The target is a transcriptional repressor from Periweissella, or possibly one domain of it: MNLNNEIDVDQAVQIMKKGGLKATKQRLALLELLFVNKDFYQTLADLTKQMRVQFAKMSNETVYRNIKELEQLQIVETRLFDNGIRAKFQCDFNNTKHAHFICETCGRIIEIQQPDISPILAQLPGYIIEQEHFELIGKCAVCQAK

The starting design is a 75-residue minibinder: EVDAAFLEDIARSYPFSRRARQMLRQAIRFLRRNARTMDRGDFNEIVRFLLLEVYFELDGPDSPEAAAIFRELIQ

Predicted complex (target, then binder):
């Protein structure tokens, strides 16, 4: 259950179009794969394998290019893991909570409540905070049990 | 086919930008850490994507030099 937002593929498509990218069949299929697995940072290798089910001649270069274009529009986030580059669906326009647990083994993402930073803000009087980012990085229970 | 020694030779042979060299070193570290511990298909595909990142940093689609170095490696 998504407790923090109702971001969907249609909203991502609107952002894509406003950013100058055509909603081609390939881009729509890629967005759907990212959305379906939005609780994971997925490897580009896995995304490419899945894209090739419908688009048999899809090149690694084409997948990489599309991922970078979507990242530039903030629809997708990429992240380097110890075992390769991964991507996730990043369309969270109505959610002010930017805190996650990230499994560095499988890429699982769990939304967590943003911590109360009031005590920390008291240490920064007169400072303007433009961005806040909170992450817990480690192993999820499934990967830890292996 | 692609191993850390091969990429080291590429890194020495060409005047890469600072950022491209850093990305290439990341690929080399991945190769060294994971050469024997991962499924070969998964390993090879991850390596291709790490090298694609270098390729695009070098303006690969519009750079014949980058293509000459990396095109076969990223296929």
């Amino acid at each position: 259950m998504n407790l923090n937002n109702e971001i969907d593929v249609d909203q991502a498509v609107q952002i894509m179009k406003k950013g100058g990218l055509k909603a081609t069949k390939q881009r729509l299929a890629l967005l759907e794969l990212l959305f379906v697995n939005k609780d994971f940072y997925q490897t580009l290798a896995d995304l490419t394998k899945q894209m090739r089910v419908q688009f048999a001649k899809m090149s690694n270069e084409t997948v990489y290019r599309n991922i970078k274009e979507l990242e530039q529009l903030q629809i997708v986030e990429t992240r380097l893991f110890d075992n390769g580059i991964r991507a996730k669906f990043q369309c969270d326009f109505n959610n002010t909570k930017h805190a996650h647990f990230i499994c560095e083994t499988c890429g699982r993402i769990i939304e967590i409540q943003q911590p109360d930073i009031s005590p920390i803000l008291a240490q920064l009087p007169g400072y303007i905070i433009e961005q806040e980012h909170f992450e817990l990085i480690g192993k999820c229970a499934v990967c830890q049990a292996k | 086919e692609v191993d850390a020694a091969f990429l080291e030779d590429i890194a020495r042979s060409y005047p890469f930008s600072r950022r491209a060299r850093q990305m290439l070193r990341q690929a080399i570290r991945f190769l060294r850490r994971n050469a024997r511990t991962m499924d070969r298909g998964d390993f090879n595909e991850i390596v291709r994507f790490l090298l694609l990142e270098v390729y695009f940093e070098l303006d690969g689609p519009d750079s014949p030099e980058a293509a000459a170095i990396f095109r076969e490696l990223i296929q």

The site combines a helical face of the target, including Leu44, Ala45, Thr48, Lys49, Arg52, Asn60, Glu61 and Tyr64, with two strands bearing Leu80 and Ile85, joined by a loop of Asp82 and Asn83. The binder meets it mainly through helix 3. All structures and binding effects here are model predictions, and experiments might disagree. Each trial mutates the incumbent, the best design so far, and is judged against it.

What happens to binding if we go with Q26N/L52Y? Predicted binding gets much weaker. Binder Leu52, in helix 3, lies against target Asn60, Glu61 and Tyr64, while Gln26, in helix 2, grazes target Leu80. The variant has no reliable bound structure. Tyrosine may be too bulky for the leucine's place, though either mutation could be responsible.

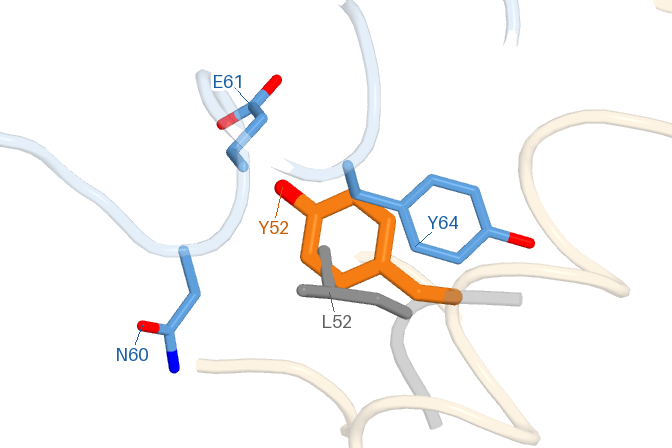
L52Y beside target Asn60, Glu61 and Tyr64, with the old side chain gray, the new one orange and target residues blue. In every panel, a dashed line is a polar contact in that particular model; the text goes by what most predictions agree on, which may be fewer bonds.

Can Q26V/I46T be regarded as beneficial for engaging the target? Yes, the predicted benefit is large. Binder Val26 settles against target Leu80 and Asp82, and binder Gln22 and Met23 also reach Leu80. In helix 3, Thr46 only brushes target Ala45 and Asn83, loosening the isoleucine's contact with Asn83. Better burial of the hydrophobic Leu80 plausibly drives the gain, although neither mutation is tested alone. This pair becomes the incumbent.

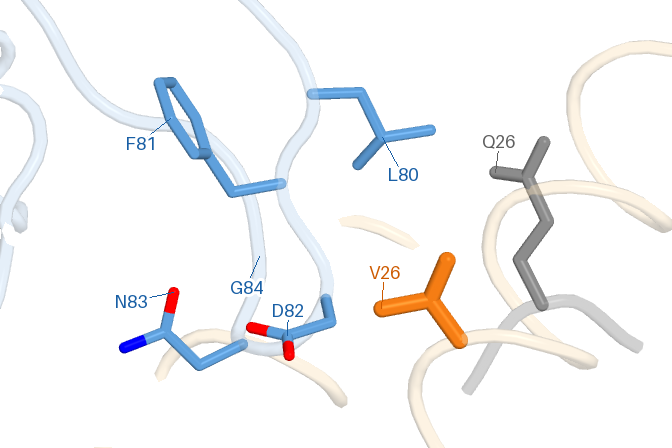
Q26V beside target Leu80, Asp82 and Asn83.

Does Q22R/G41E leave binding unchanged? Yes, it is predicted to stay about level. Binder Arg22 rests on target Leu80 as the glutamine did, and position 41, in helix 3, makes no lasting contact either way. A salt bridge from binder Arg71 to target Glu61 appears without evident benefit. The incumbent stays.

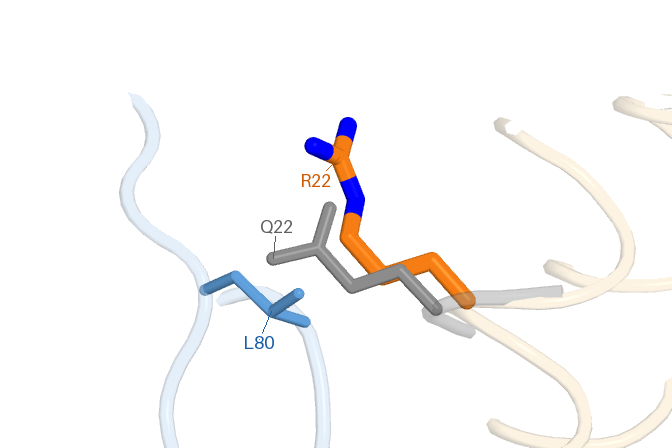
Q22R beside target Leu80.

What does F30Y/E53H do to binding? It is predicted to weaken sharply. In the binder's helix 2, Phe30 rests on target Asn83, which Tyr30 hardly reaches. In helix 3, His53 gains a hydrogen bond to target Tyr64 but loses the glutamate's bond to the Ile85 backbone and its contact with Gly84. Binder Gln22 also leaves target Leu80. The new rings may fit poorly against the strands and loop.

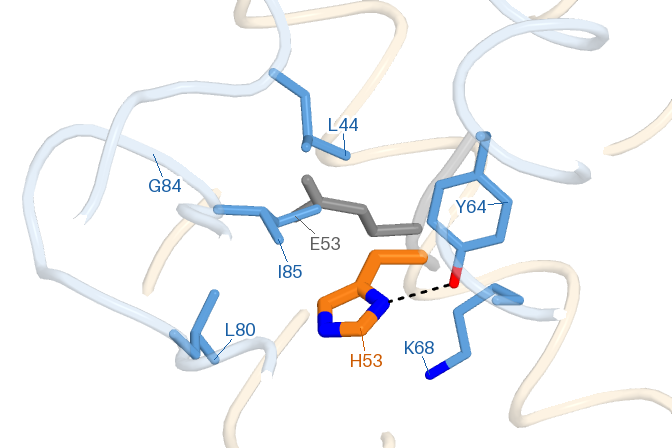
E53H among target Tyr64, Gly84 and Ile85.

Is E53G/F56D beneficial for engagement? Yes, predicted binding improves. Binder Gly53 gives up the backbone hydrogen bond, so that bond is evidently dispensable. Further along helix 3, Asp56 trades phenylalanine's contacts with target Glu61 and Arg65 for a salt bridge to Lys68, keeping contact with Tyr64 and hydrogen-bonding to it. Binder Phe49 now reaches target Tyr64, and binder Arg29 pairs with target Asp82. Less bulk may let the helix seat better. Both mutations are carried forward.

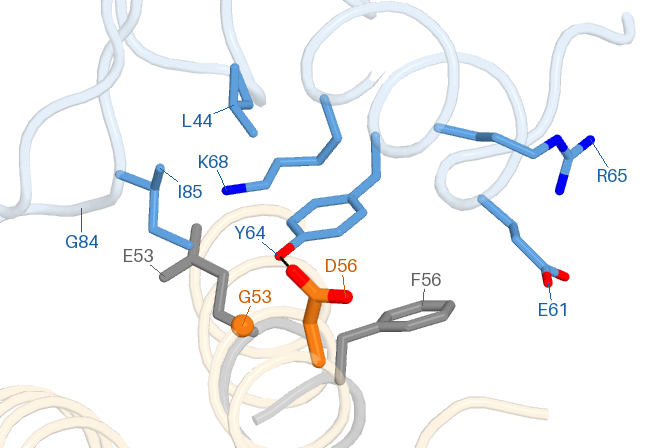
E53G/F56D near target Tyr64, Lys68 and Ile85.

Is binding unchanged by R29H/F49I? No, predicted binding falls steeply, and no credible complex emerges. Binder Phe49, in the middle of helix 3, fills a pocket formed by target Leu44, Ala45, Thr48, Asn60, Val63 and Tyr64, which the shorter, branched isoleucine probably cannot span. Binder His29, mostly uncharged, is also a poor substitute for arginine opposite target Asp82.

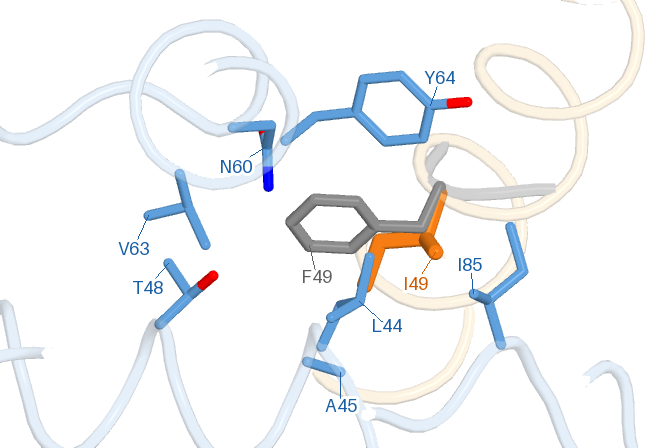
F49I laid onto the earlier design's pose, among target Leu44, Thr48, Val63 and Tyr64.

What happens if we go with F30V/E45L? Binding is predicted to improve. Binder Val30 keeps the contact with target Asn83. In helix 3, Leu45 abandons glutamate's salt bridge to target Arg52 and hydrogen bond to Asn60, instead covering Ala45, Thr48 and Lys49. Binder Asp39 gains a salt bridge to target Lys49, though binder Asp42 comes near the like-charged target Asp46. Nonpolar packing seems to suit this patch, and the pair forms the new incumbent.

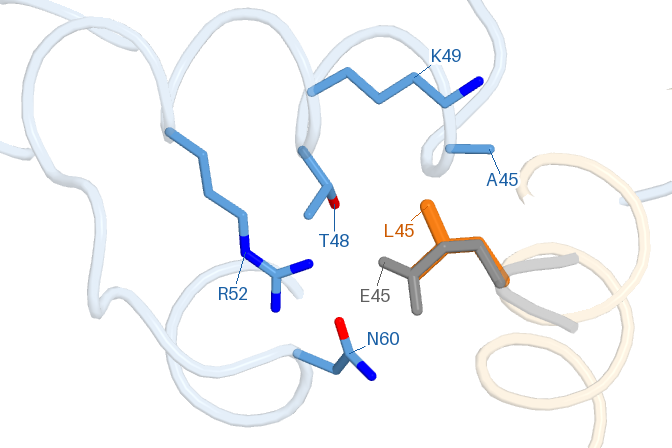
E45L beside target Ala45, Thr48, Lys49 and Arg52.

Can R19H/F49Y be considered beneficial? No, it is predicted to be inconsequential. Binder Tyr49 keeps the phenylalanine's contacts and adds hydrogen bonds to target Thr48 and the Asn60 backbone, which may merely repay the cost of burying a hydroxyl. His19, in the binder's helix 2, loses a faint touch on target Thr78. Neither is kept.

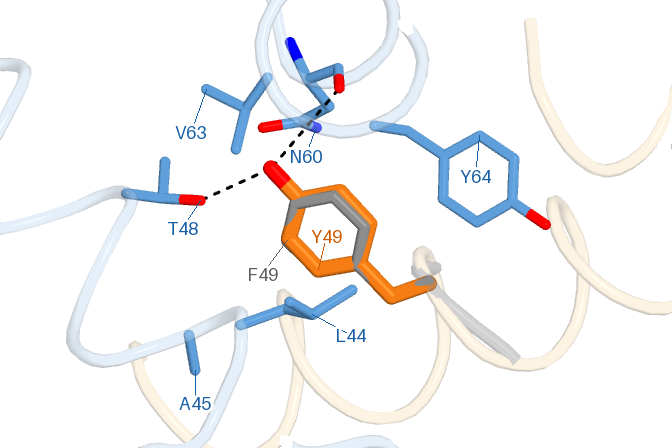
F49Y among target Leu44, Thr48, Asn60 and Tyr64.

Does G53N/D56W leave binding as it is? No, predicted binding drops greatly. In the incumbent, binder Gly53 skims target Tyr64 and Asp56 lies against it. The variant binds in a different orientation, with neither new residue holding a contact. Added bulk beside Tyr64 may dislodge the helix.

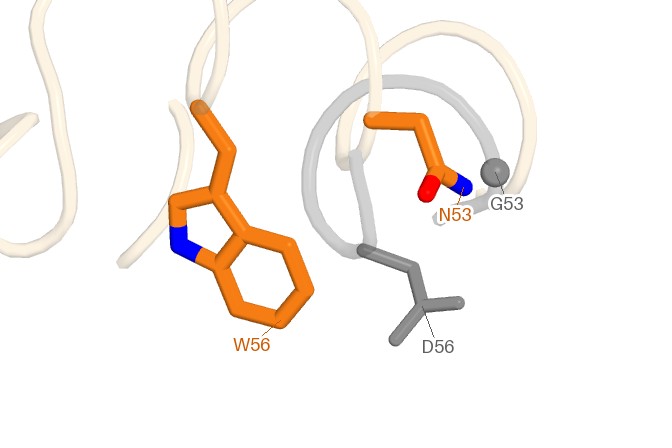
G53N/D56W, with the old binder laid onto the new pose and no target residue close enough to draw.

What becomes of binding with L52I/G53A? The prediction is roughly unchanged. Binder Ile52 preserves the contacts with target Asn60, Glu61 and Tyr64, and Ala53 meets Tyr64 more fully than glycine does. A leucine isomer and one extra methyl group appear to fit, but the incumbent stands.

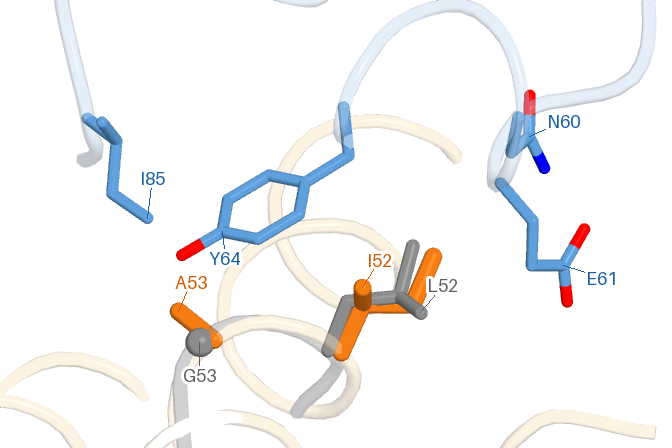
L52I/G53A beside target Asn60, Glu61, Tyr64 and Ile85.

Does R29K/I74P benefit engagement? No, it is predicted to be detrimental. Binder Lys29 forms a salt bridge with target Asp82, which the incumbent's arginine only grazes, while Pro74 loses a marginal contact with target Glu61. These contacts do not explain the decline. Proline might disturb the end of the binder's helix 4.

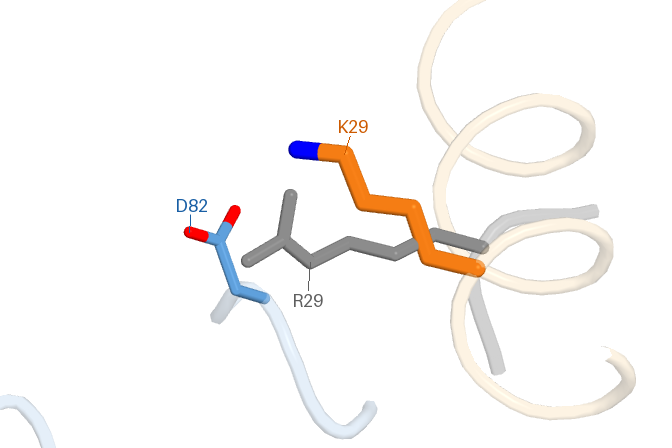
R29K beside target Asp82.

Does D42V/L52M leave binding unchanged? No, it goes far down in the prediction. Val42, in the binder's helix 3, removes the repulsion with target Asp46 but also a salt bridge to Lys49, and binder Asp39 and Leu45 lose that lysine too. Binder Met52 keeps target Tyr64 but lets go of Asn60 and Glu61. Either set of losses could account for the drop.

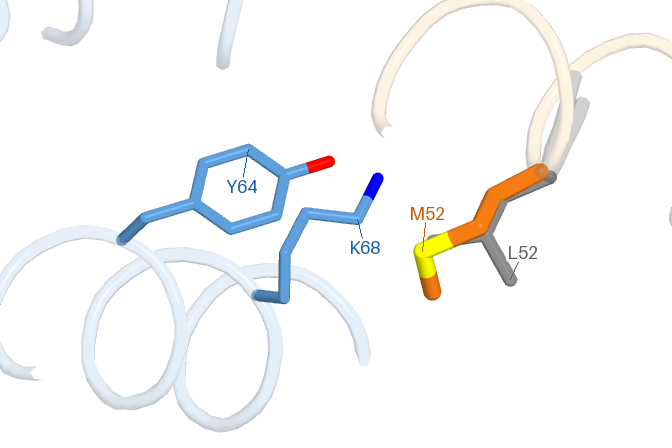
L52M near target Tyr64 and Lys68, with the old binder laid onto the new pose.

What happens to binding with F49W/L50V? It is predicted to get much weaker, with no dependable bound structure. Tryptophan probably overfills the pocket that holds binder Phe49, and valine may fall short of target Gly84 and Ile85, which binder Leu50 covers.

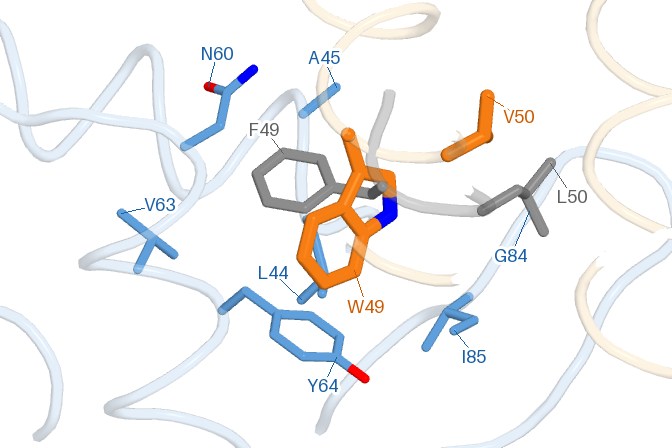
F49W/L50V near target Leu44, Tyr64, Gly84 and Ile85.

Can V30I/L52K be regarded as beneficial? No, the predicted harm is large, and the binder finds no convincing placement. Isoleucine adds just one carbon to binder Val30, beside target Asn83. Lysine at 52 is the likelier cause: although target Glu61 is near, a flexible, charged chain may not reproduce leucine's fit against Asn60 and Tyr64.

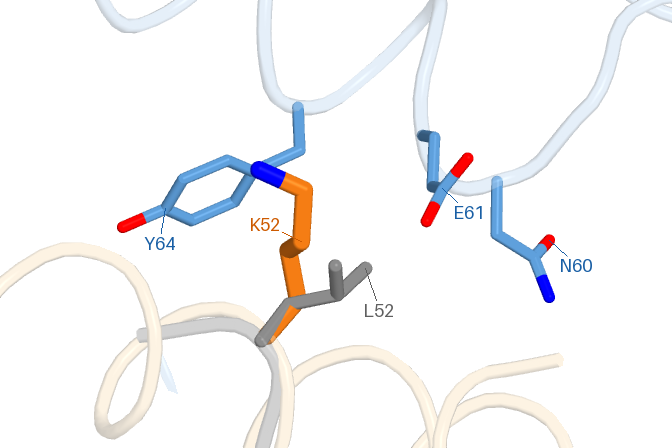
L52K laid onto the earlier design's pose, beside target Asn60, Glu61 and Tyr64.

Is binding the same with M23A/F49I? No, predicted binding falls heavily, again without a trustworthy complex. Alanine removes the binder side chain with which Met23, in helix 2, covers target Leu80. Isoleucine at binder position 49 has now failed with two different partners, which suggests, without proving, that the pocket needs the ring.

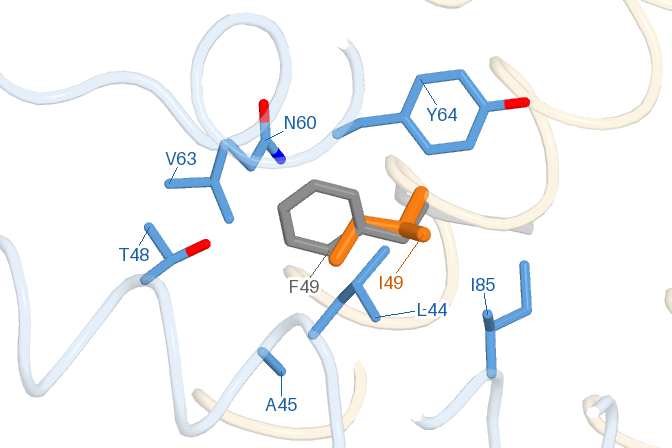
F49I among target Leu44, Thr48, Val63 and Tyr64.

What follows from G41Y/F49V? Predicted binding gets weaker. Binder Val49 touches only target Leu44 and Ile85, leaving Thr48, Asn60, Val63 and Tyr64. Binder Tyr41 leans on target Lys49 and hydrogen-bonds to Arg52, and binder Asp56 pairs with target Arg65, while binder Asp39 loses its salt bridge. The peripheral gains apparently cannot offset an underfilled pocket.

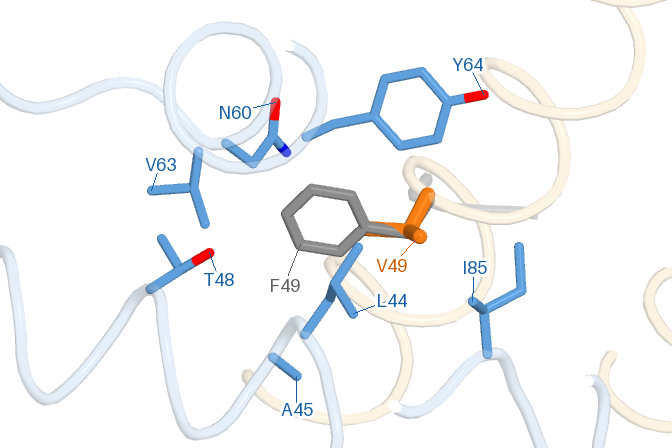
F49V among target Leu44, Tyr64 and Ile85.

Is D39N/R48Y beneficial for engagement? No, it makes little predicted difference. Asn39, in a binder loop, gives up the salt bridge to target Lys49. Tyr48, in helix 3, sits against target Asn60, which the arginine only skims, but binder Leu52 loses that contact and Phe49 loses target Val63. The changes may cancel, and the incumbent remains.

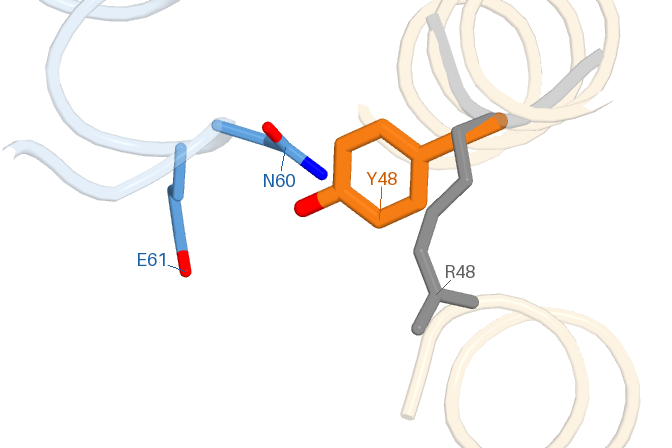
R48Y beside target Asn60 and Glu61.

The best design carries Q26V/F30V/E45L/I46T/E53G/F56D and is predicted to bind far better than the start, through a confidently modelled interface: EVDAAFLEDIARSYPFSRRARQMLRVAIRVLRRNARTMDRGDFNLTVRFLLLGVYDELDGPDSPEAAAIFRELIQ

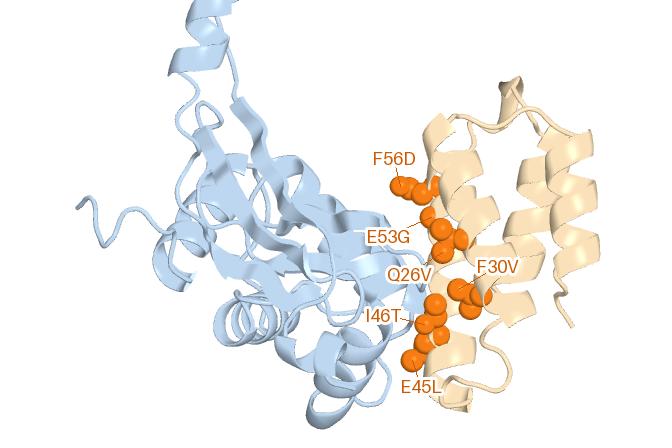
The final complex, target pale blue and binder pale orange, with side chains that differ from the start as orange spheres.

The predictions favor a binder anchored by phenylalanine or tyrosine at position 49, in the pocket of target Leu44, Thr48, Asn60, Val63 and Tyr64. Around it they favor leucine or isoleucine at 52 against target Asn60, Glu61 and Tyr64, and leucines at 45 and 50 against target Ala45 and Ile85 respectively. Near target Tyr64, small side chains do best: glycine or alanine at 53 and aspartate at 56. Binder Met23, Val26 and Val30 supply nonpolar cover for target Leu80 and the adjoining loop, while binder Asp39 and Asp42 pair with target Lys49, although the Asp39 bridge seems expendable.

Since the mutations come in pairs, individual preferences are inferences. The predictions argue against isoleucine, valine or tryptophan at 49, aromatic or long flexible side chains at 52, added bulk at 53 and 56, and proline in helix 4. Extra hydrogen bonds and salt bridges do not reliably raise predicted affinity, which appears to depend more on a close fit.